Substitutions in an antibody Fv against a bacterial HPr domain-containing protein

The site on this bacterial HPr domain-containing protein poses a problem of mixed chemistry. Its largely helical surface places acidic and basic side chains close together, among alanines and tyrosines, so a binder must accommodate both signs of charge as well as nonpolar surface. All structures and binding outcomes described here are computed predictions, not measurements.

Target sequence: MTSKEFVIINPTGFHTRPIRALVDTATDDYPDCEVKIIKGDRSINGKSLIHMLTLGVKYQDKITVEVTGAREVEALDRLGAYLEAIYKE

Starting Fv: VH: QVQLVQSGAEVKKPGSSVKVSCKASGGDFDDLYISWVRQAPGQGLEYLGWIEQSPPFKKYNEKFKGRVTITADKSTSTAYMELSSLRSEDTAVYYCARSNVFGPGGRGLEYWGQGTMVTVSS VL: DVVMTQSPLSLPVTLGQPASISCRSSQSLSKSDGKISLYWFQQRPGQSPRRLIYKGSNRDSGVPDRFSGSGSGTDFTLKISRVEAEDVGVYYCMQSGGNPYTFGQGTKLEIK

This is the structural model for those sequences.
Amino acid sequence: MTSKEFVIINPTGFHTRPIRALVDTATDDYPDCEVKIIKGDRSINGKSLIHMLTLGVKYQDKITVEVTGAREVEALDRLGAYLEAIYKE
Amino acid sequence: QVQLVQSGAEVKKPGSSVKVSCKASGGDFDDLYISWVRQAPGQGLEYLGWIEQSPPFKKYNEKFKGRVTITADKSTSTAYMELSSLRSEDTAVYYCARSNVFGPGGRGLEYWGQGTMVTVSS
Amino acid sequence: DVVMTQSPLSLPVTLGQPASISCRSSQSLSKSDGKISLYWFQQRPGQSPRRLIYKGSNRDSGVPDRFSGSGSGTDFTLKISRVEAEDVGVYYCMQSGGNPYTFGQGTKLEIK
Repeated sequence: MTSKEFVIINPTGFHTRPIRALVDTATDDYPDCEVKIIKGDRSINGKSLIHMLTLGVKYQDKITVEVTGAREVEALDRLGAYLEAIYKE
Repeated sequence: QVQLVQSGAEVKKPGSSVKVSCKASGGDFDDLYISWVRQAPGQGLEYLGWIEQSPPFKKYNEKFKGRVTITADKSTSTAYMELSSLRSEDTAVYYCARSNVFGPGGRGLEYWGQGTMVTVSS
Repeated sequence: DVVMTQSPLSLPVTLGQPASISCRSSQSLSKSDGKISLYWFQQRPGQSPRRLIYKGSNRDSGVPDRFSGSGSGTDFTLKISRVEAEDVGVYYCMQSGGNPYTFGQGTKLEIK
């Protein structure tokens, strides 16, 4: 298991478009890994589009990504990059 | 209108390099996966790798032993594939293909460029 | 690498008759959530490939409804209910469940 905390720097937060991209990446590219997304006391499945959409990730929120599996280090780095990116919408 | 336009045909000597361009229009370049596939004359399709833009990430087919480099230039909406240490078996049509990061098809090569013939001969 | 095996490699068909192309993968392309990492492409003579089917059975926009994809696990089929002259070309399956993505050998469809 590996984990890292990310601070959301996208001024519009982490919304539907990047959420879908993260979920699809976790699901399609890392079927061998379990992915948890943690915001405060909430812990959700990072492969669940519905849970991710309802988490309400906003500018300056602190989000922890926790990955367990054979490629956990690669997966954490890649999924974390979605959280750190700046999106136009 | 979605379009991928590739650079023109090239003839190269063994041991040299080739760099093929792929200009994307239609939609937002930052939302694209750009993949590269080749087809030797009379043969099937072989995947080389892909690049995504935001966040930046790329993955290669390891068969090519670091001979392939895939890059992109957001300011010109253009992706590039460079193949080094060319051999005669690298003679092929090289295609770029795209898909939208947010689309239901994933990285499944939704739209294809016209192809670039690269001929390696002495 | 995941090996994709198509059959037949050559498929002569009478106009108006059905055609069926098989694709087999060396590992399962079905996921527990029902998603399938399998695609079908058509390459008409002298043209770039065109995607027909994504994620196992979904037709792309503009693809005639005579094309259908089916299958799960390791066995997949592309069917053309009534072959037309414009359907001549080579058909490829592709998997995206493993790196690198890999294609079948191709099936050349011809009108006899």

Numbering is sequential along each chain. Binder residues are marked VH or VL, and all others belong to the target. Each mutant is built on and compared with the current lead, initially the starting Fv.

(1) VH Arg107 to Gln is of interest because it is predicted to impair binding. The CDR-H3 arginine forms a salt bridge with target Asp29, although it also lies near the like-charged Arg78. The mutant cannot be placed reliably on the target, so loss of the charge pair is a plausible cause but only an inference.

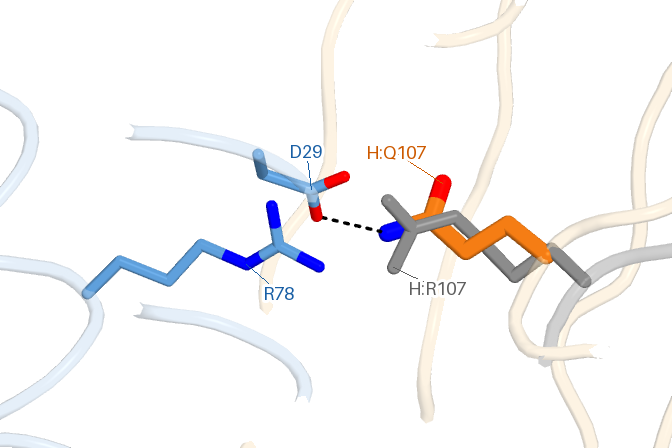
VH Arg107 to Gln near target Asp29 and Arg78, with the old side chain in gray, the new one in orange and target residues in blue. Here and below, any dashes link polar atoms that lie close in one sampled model; a bond that most other predictions lack is treated as absent in the text.

(2) VH Asp28 to Leu has little predicted consequence for complex formation. The CDR-H1 aspartate pairs with target Lys88, whereas leucine finds no lasting partner. This salt bridge appears dispensable, as solvent-exposed ones often are, and the current lead stays.

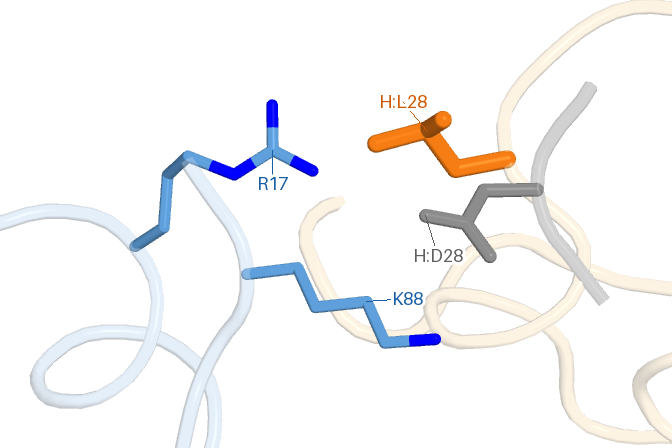
VH Asp28 to Leu, shown with target Arg17 and Lys88.

(3) Introducing VH Pro104 to Trp with VL Lys55 to Arg is expected to leave binding about the same. In CDR-H3, tryptophan reaches target Arg20 and Leu49, where proline has no stable contact. In CDR-L2, arginine keeps the lysine's salt bridge to target Asp28 and adds Asp24. VH Phe102 also gains contacts, while VH Pro55 loses Ala85. The broader interface brings no clear benefit, and neither substitution is kept.

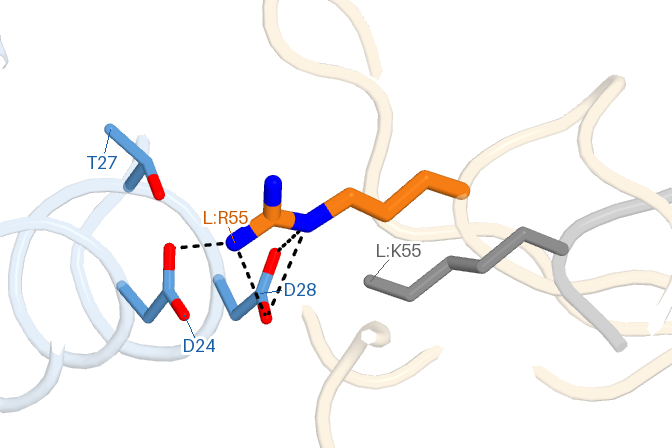
VL Lys55 to Arg, shown with target Asp24, Thr27 and Asp28.

(4) VL Asp33 to Ser merits attention because it hardly moves predicted binding. The CDR-L1 aspartate only grazes target Thr27, and serine is similarly marginal against Thr27 and Lys47. The position seems peripheral, and the current lead is unchanged.

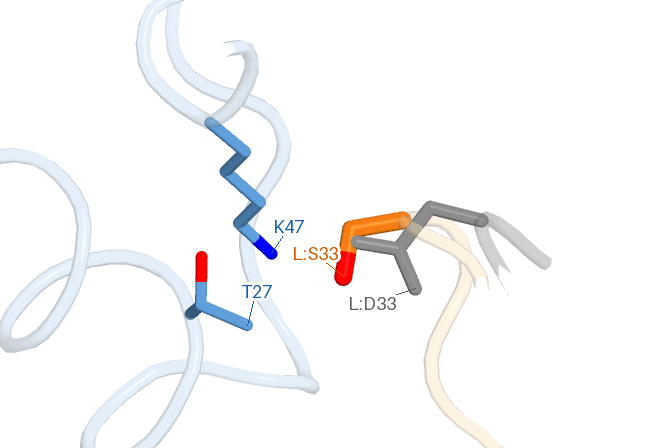
VL Asp33 to Ser near target Thr27 and Lys47, with the previous binder superimposed on the new pose.

(5) For VH Pro55 to Val, the computed consequence is a loss of binding. The CDR-H2 proline rests against target Ala81, Tyr82 and Ala85, and the mutant yields no dependable pose. Because valine is also small and nonpolar, the ring's shape or its restraint of the backbone may be what matters. Proline stays.

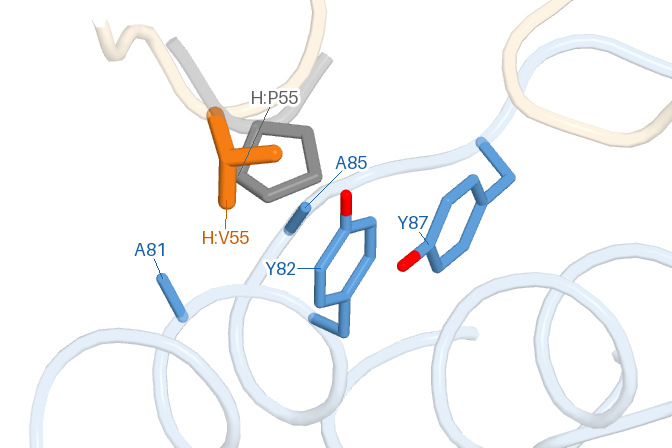
VH Pro55 to Val, shown with target Ala81, Tyr82, Ala85 and Tyr87.

(6) Introducing VH Phe102 to Tyr with VL Ser37 to Phe is predicted to raise binding. In CDR-H3, the original ring touches target Arg17 and Ala21, and tyrosine retains only Arg17. In CDR-L1, phenylalanine lies against target Asp28, where serine makes no persistent contact. VL Lys35 gains a salt bridge to that same aspartate, while VH Pro55 loses Ala85. Better coverage of the acidic patch may explain the gain, but this mutant does not separate the substitutions. Both enter the current lead.

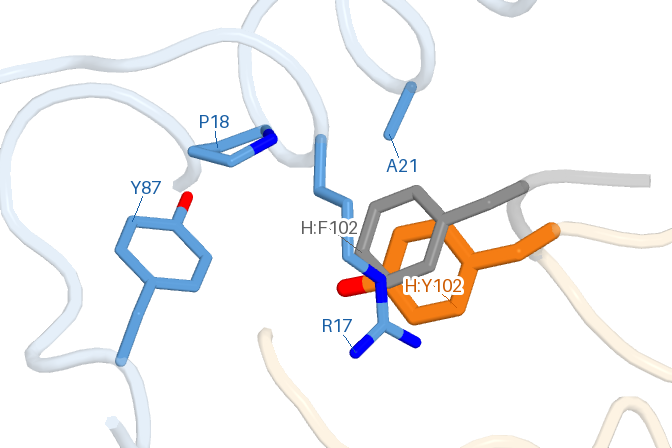
VH Phe102 to Tyr, shown with target Arg17, Pro18, Ala21 and Tyr87.

(7) VH Ser54 to Leu is of interest because it greatly improves predicted binding. The CDR-H2 serine has no regular partner, whereas leucine settles against target Ala85 and Tyr87. Burial of this nonpolar loop surface probably outweighs the accompanying loss of the salt bridge from VL Lys55 to target Asp28. This mutant becomes the current lead.

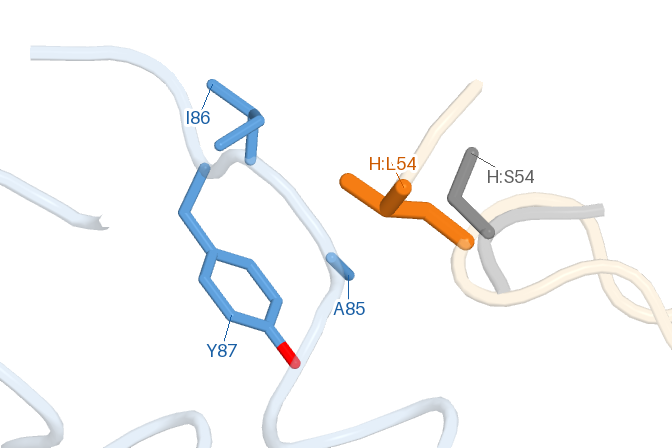
VH Ser54 to Leu, shown with target Ala85, Ile86 and Tyr87.

(8) For VL Lys35 to Asn, the modelled consequence is a large loss of binding. The CDR-L1 lysine forms salt bridges with target Asp24 and Asp28, while the shorter, neutral asparagine merely brushes Thr27 and Lys47. The pose shifts and VH Leu54 leaves Ala85. New hydrogen bonds from VH Asp30 to Arg17 and from VH Tyr33 to Asp24 do not compensate. A long cationic side chain appears to suit this acidic patch, and lysine stays.

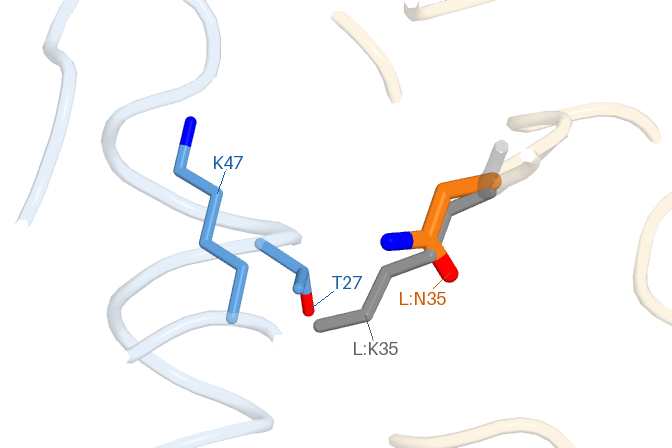
VL Lys35 to Asn near target Thr27 and Lys47, with the previous binder superimposed on the new pose.

(9) Introducing VH Pro55 to Ser with VH Phe57 to Tyr, both in CDR-H2, is expected to lower binding. Serine keeps the proline's contact with target Tyr82 but loses Ala81, and VH Leu54 trades Ala85 for Tyr82. Tyrosine preserves the ring contact with Arg78 and adds a hydrogen bond to Glu74. Given mutant 5, removal of proline is the likelier cause, though it is not isolated here. Neither substitution is kept.

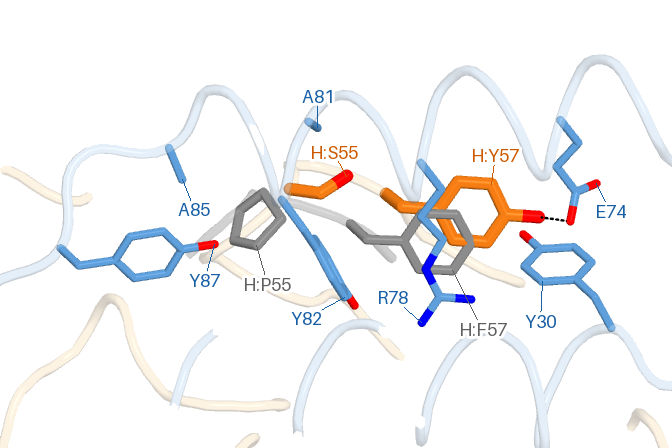
VH Pro55 to Ser and VH Phe57 to Tyr, with target residues including Glu74, Arg78, Ala81 and Tyr82.

(10) VH Asp28 to Gln with VH Pro55 to Trp merits attention because the pair severely impairs predicted binding. In the current lead, the aspartate pairs with target Lys88 and the proline meets Ala81 and Tyr82. The mutant's placement is too uncertain to assign contacts. Tryptophan may be too bulky for the proline's space, although glutamine could also contribute. Both are set aside.

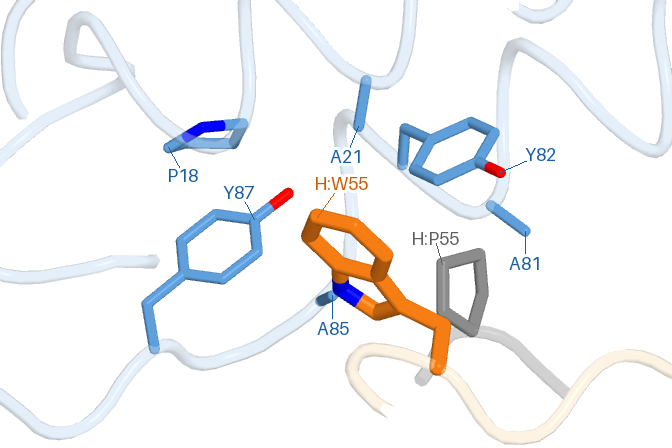
VH Pro55 to Trp, with target residues including Ala81, Tyr82, Ala85 and Tyr87.

(11) VH Asp28 to Thr with VH Phe57 to Tyr makes essentially no predicted difference to complex formation. The salt bridges from VH Asp28 and VH Asp30 to target Lys88 disappear, while tyrosine lies against Arg78 as phenylalanine does. Unless opposing effects cancel, pairing with Lys88 is optional and either ring is acceptable. The current lead stays.

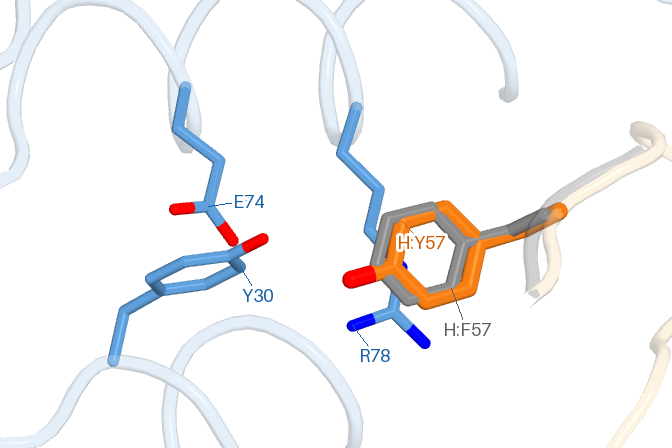
VH Phe57 to Tyr, shown with target Tyr30, Glu74 and Arg78.

(12) Introducing VL Lys31 to Met is predicted to lower binding. This CDR-L1 lysine hydrogen-bonds to the backbone of target Thr27 and Asp28 in the starting Fv, but has no consistent contact in the current lead. Methionine reaches target Pro31, and VH Tyr102 gains a backbone hydrogen bond with Arg20. These contacts do not explain the loss, and lysine is retained.

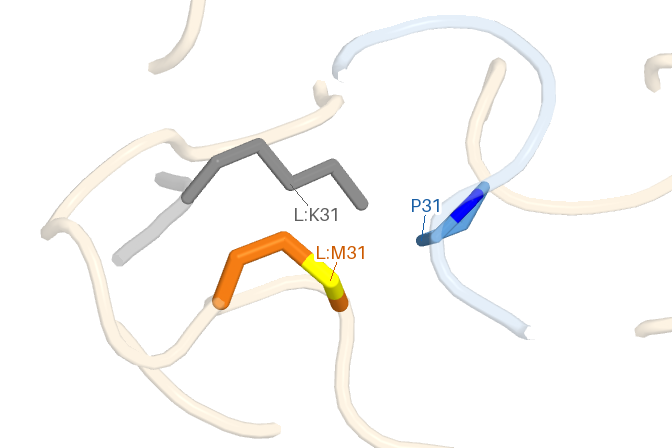
VL Lys31 to Met, shown with target Pro31.

(13) VH Asp28 to Trp is worth a look because it impairs modelled binding. The salt bridge to target Lys88 is lost, and tryptophan forms no stable contact in its place. Leucine and threonine lose the same bridge in mutants that hold level, so the cost more likely comes from the large, unpartnered ring. Aspartate stays.

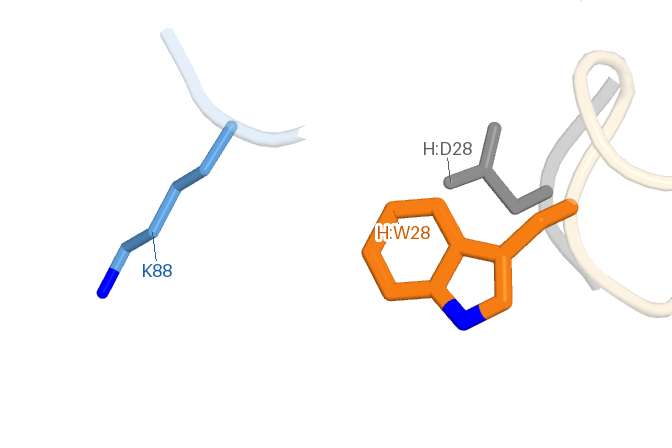
VH Asp28 to Trp, shown with target Lys88.

(14) For VL Phe37 to Val, the computed consequence is weaker binding. Phenylalanine covers target Asp28, which the smaller valine, like the original serine, does not engage. This single substitution suggests that the ring's reach matters and that nonpolar character alone is insufficient. Phenylalanine is kept.

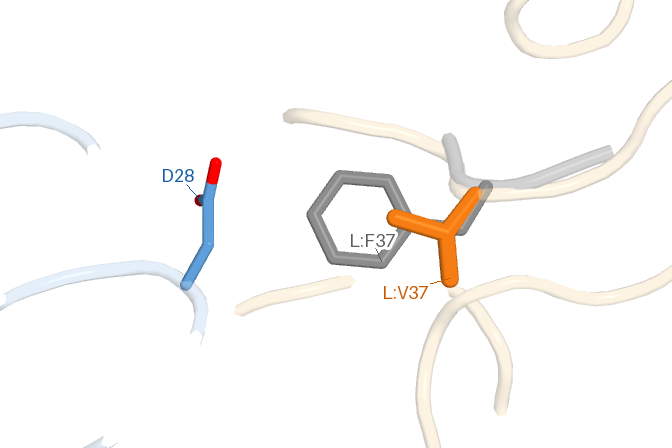
VL Phe37 to Val, shown with target Asp28.

(15) Introducing VH Tyr33 to Arg is expected to raise binding. The CDR-H1 tyrosine has no lasting contact, whereas arginine forms a salt bridge with target Asp29, despite the nearby Arg78. The pose shifts, bringing VH Trp50 against Arg78, VH Tyr102 against Arg20 and VH Glu52 near the like-charged Asp29. Meanwhile VH Asp30 loses Lys88, VH Glu52 loses its hydrogen bond to Tyr82, and VH Leu54 loses Ala85. The new charge pair and packing presumably outweigh these costs, and the substitution is carried forward.

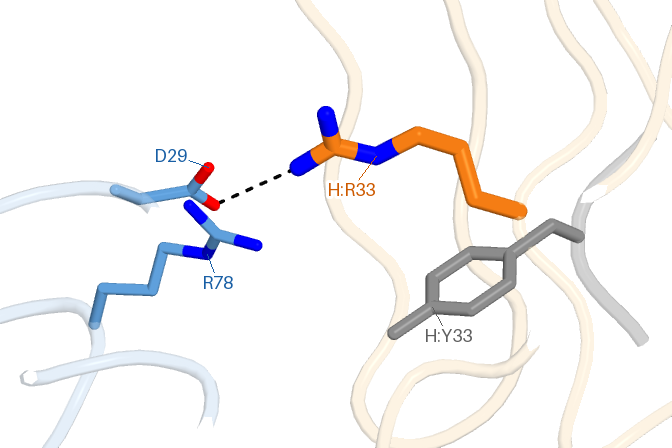
VH Tyr33 to Arg, shown with target Asp29 and Arg78.

Mutant 15 ranks best overall, combining VH Tyr33 to Arg, VH Ser54 to Leu, VH Phe102 to Tyr and VL Ser37 to Phe. Its predicted binding is far better than that of the starting Fv, and its interface is modelled with confidence.

Final Fv: VH: QVQLVQSGAEVKKPGSSVKVSCKASGGDFDDLRISWVRQAPGQGLEYLGWIEQLPPFKKYNEKFKGRVTITADKSTSTAYMELSSLRSEDTAVYYCARSNVYGPGGRGLEYWGQGTMVTVSS VL: DVVMTQSPLSLPVTLGQPASISCRSSQSLSKSDGKIFLYWFQQRPGQSPRRLIYKGSNRDSGVPDRFSGSGSGTDFTLKISRVEAEDVGVYYCMQSGGNPYTFGQGTKLEIK

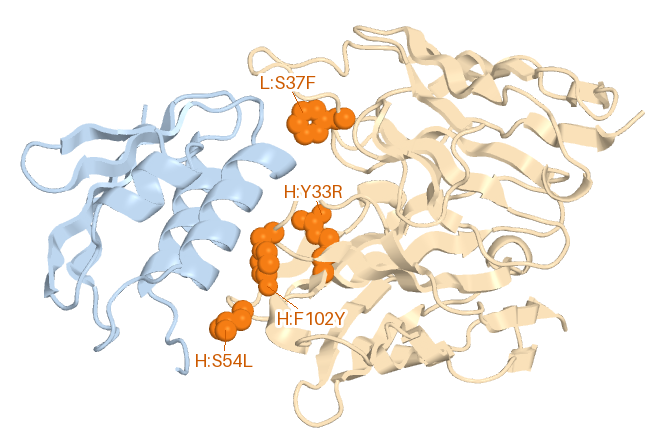
The final complex, with the target in pale blue, the binder in pale orange and side chains that differ from the start as orange spheres.

Against this target, the predictions favor long cationic side chains around the acidic helix. In the final model, VH Arg33 pairs with target Asp29, and VH Arg107 and VL Lys55 pair with target Asp28. Lysine is also preferred at VL 31 and VL 35, although these finish against Pro31 and Thr27 without salt bridges. Elsewhere, VH Asp31, VH Glu52 and VH Lys59 complement Arg17, Arg78 and Glu74, respectively, but are not tested by substitution.

For packing, the predictions favor leucine at VH 54 against Tyr87, a compact proline at VH 55 against Ala81 and Tyr82, and an aromatic ring at VL 37 over target Asp28 and Pro31. Further rings at VH 50 and VH 57 meet Arg78, and VH Tyr102 lies along the helix from Arg17 to Asp24. Pairing with Lys88 appears optional, and added contacts alone do not ensure a gain. The predictions disfavor replacing VH Pro55, shrinking VL Phe37, placing tryptophan at VH 28, and removing the positive charge at VH 107, VL 31 or especially VL 35.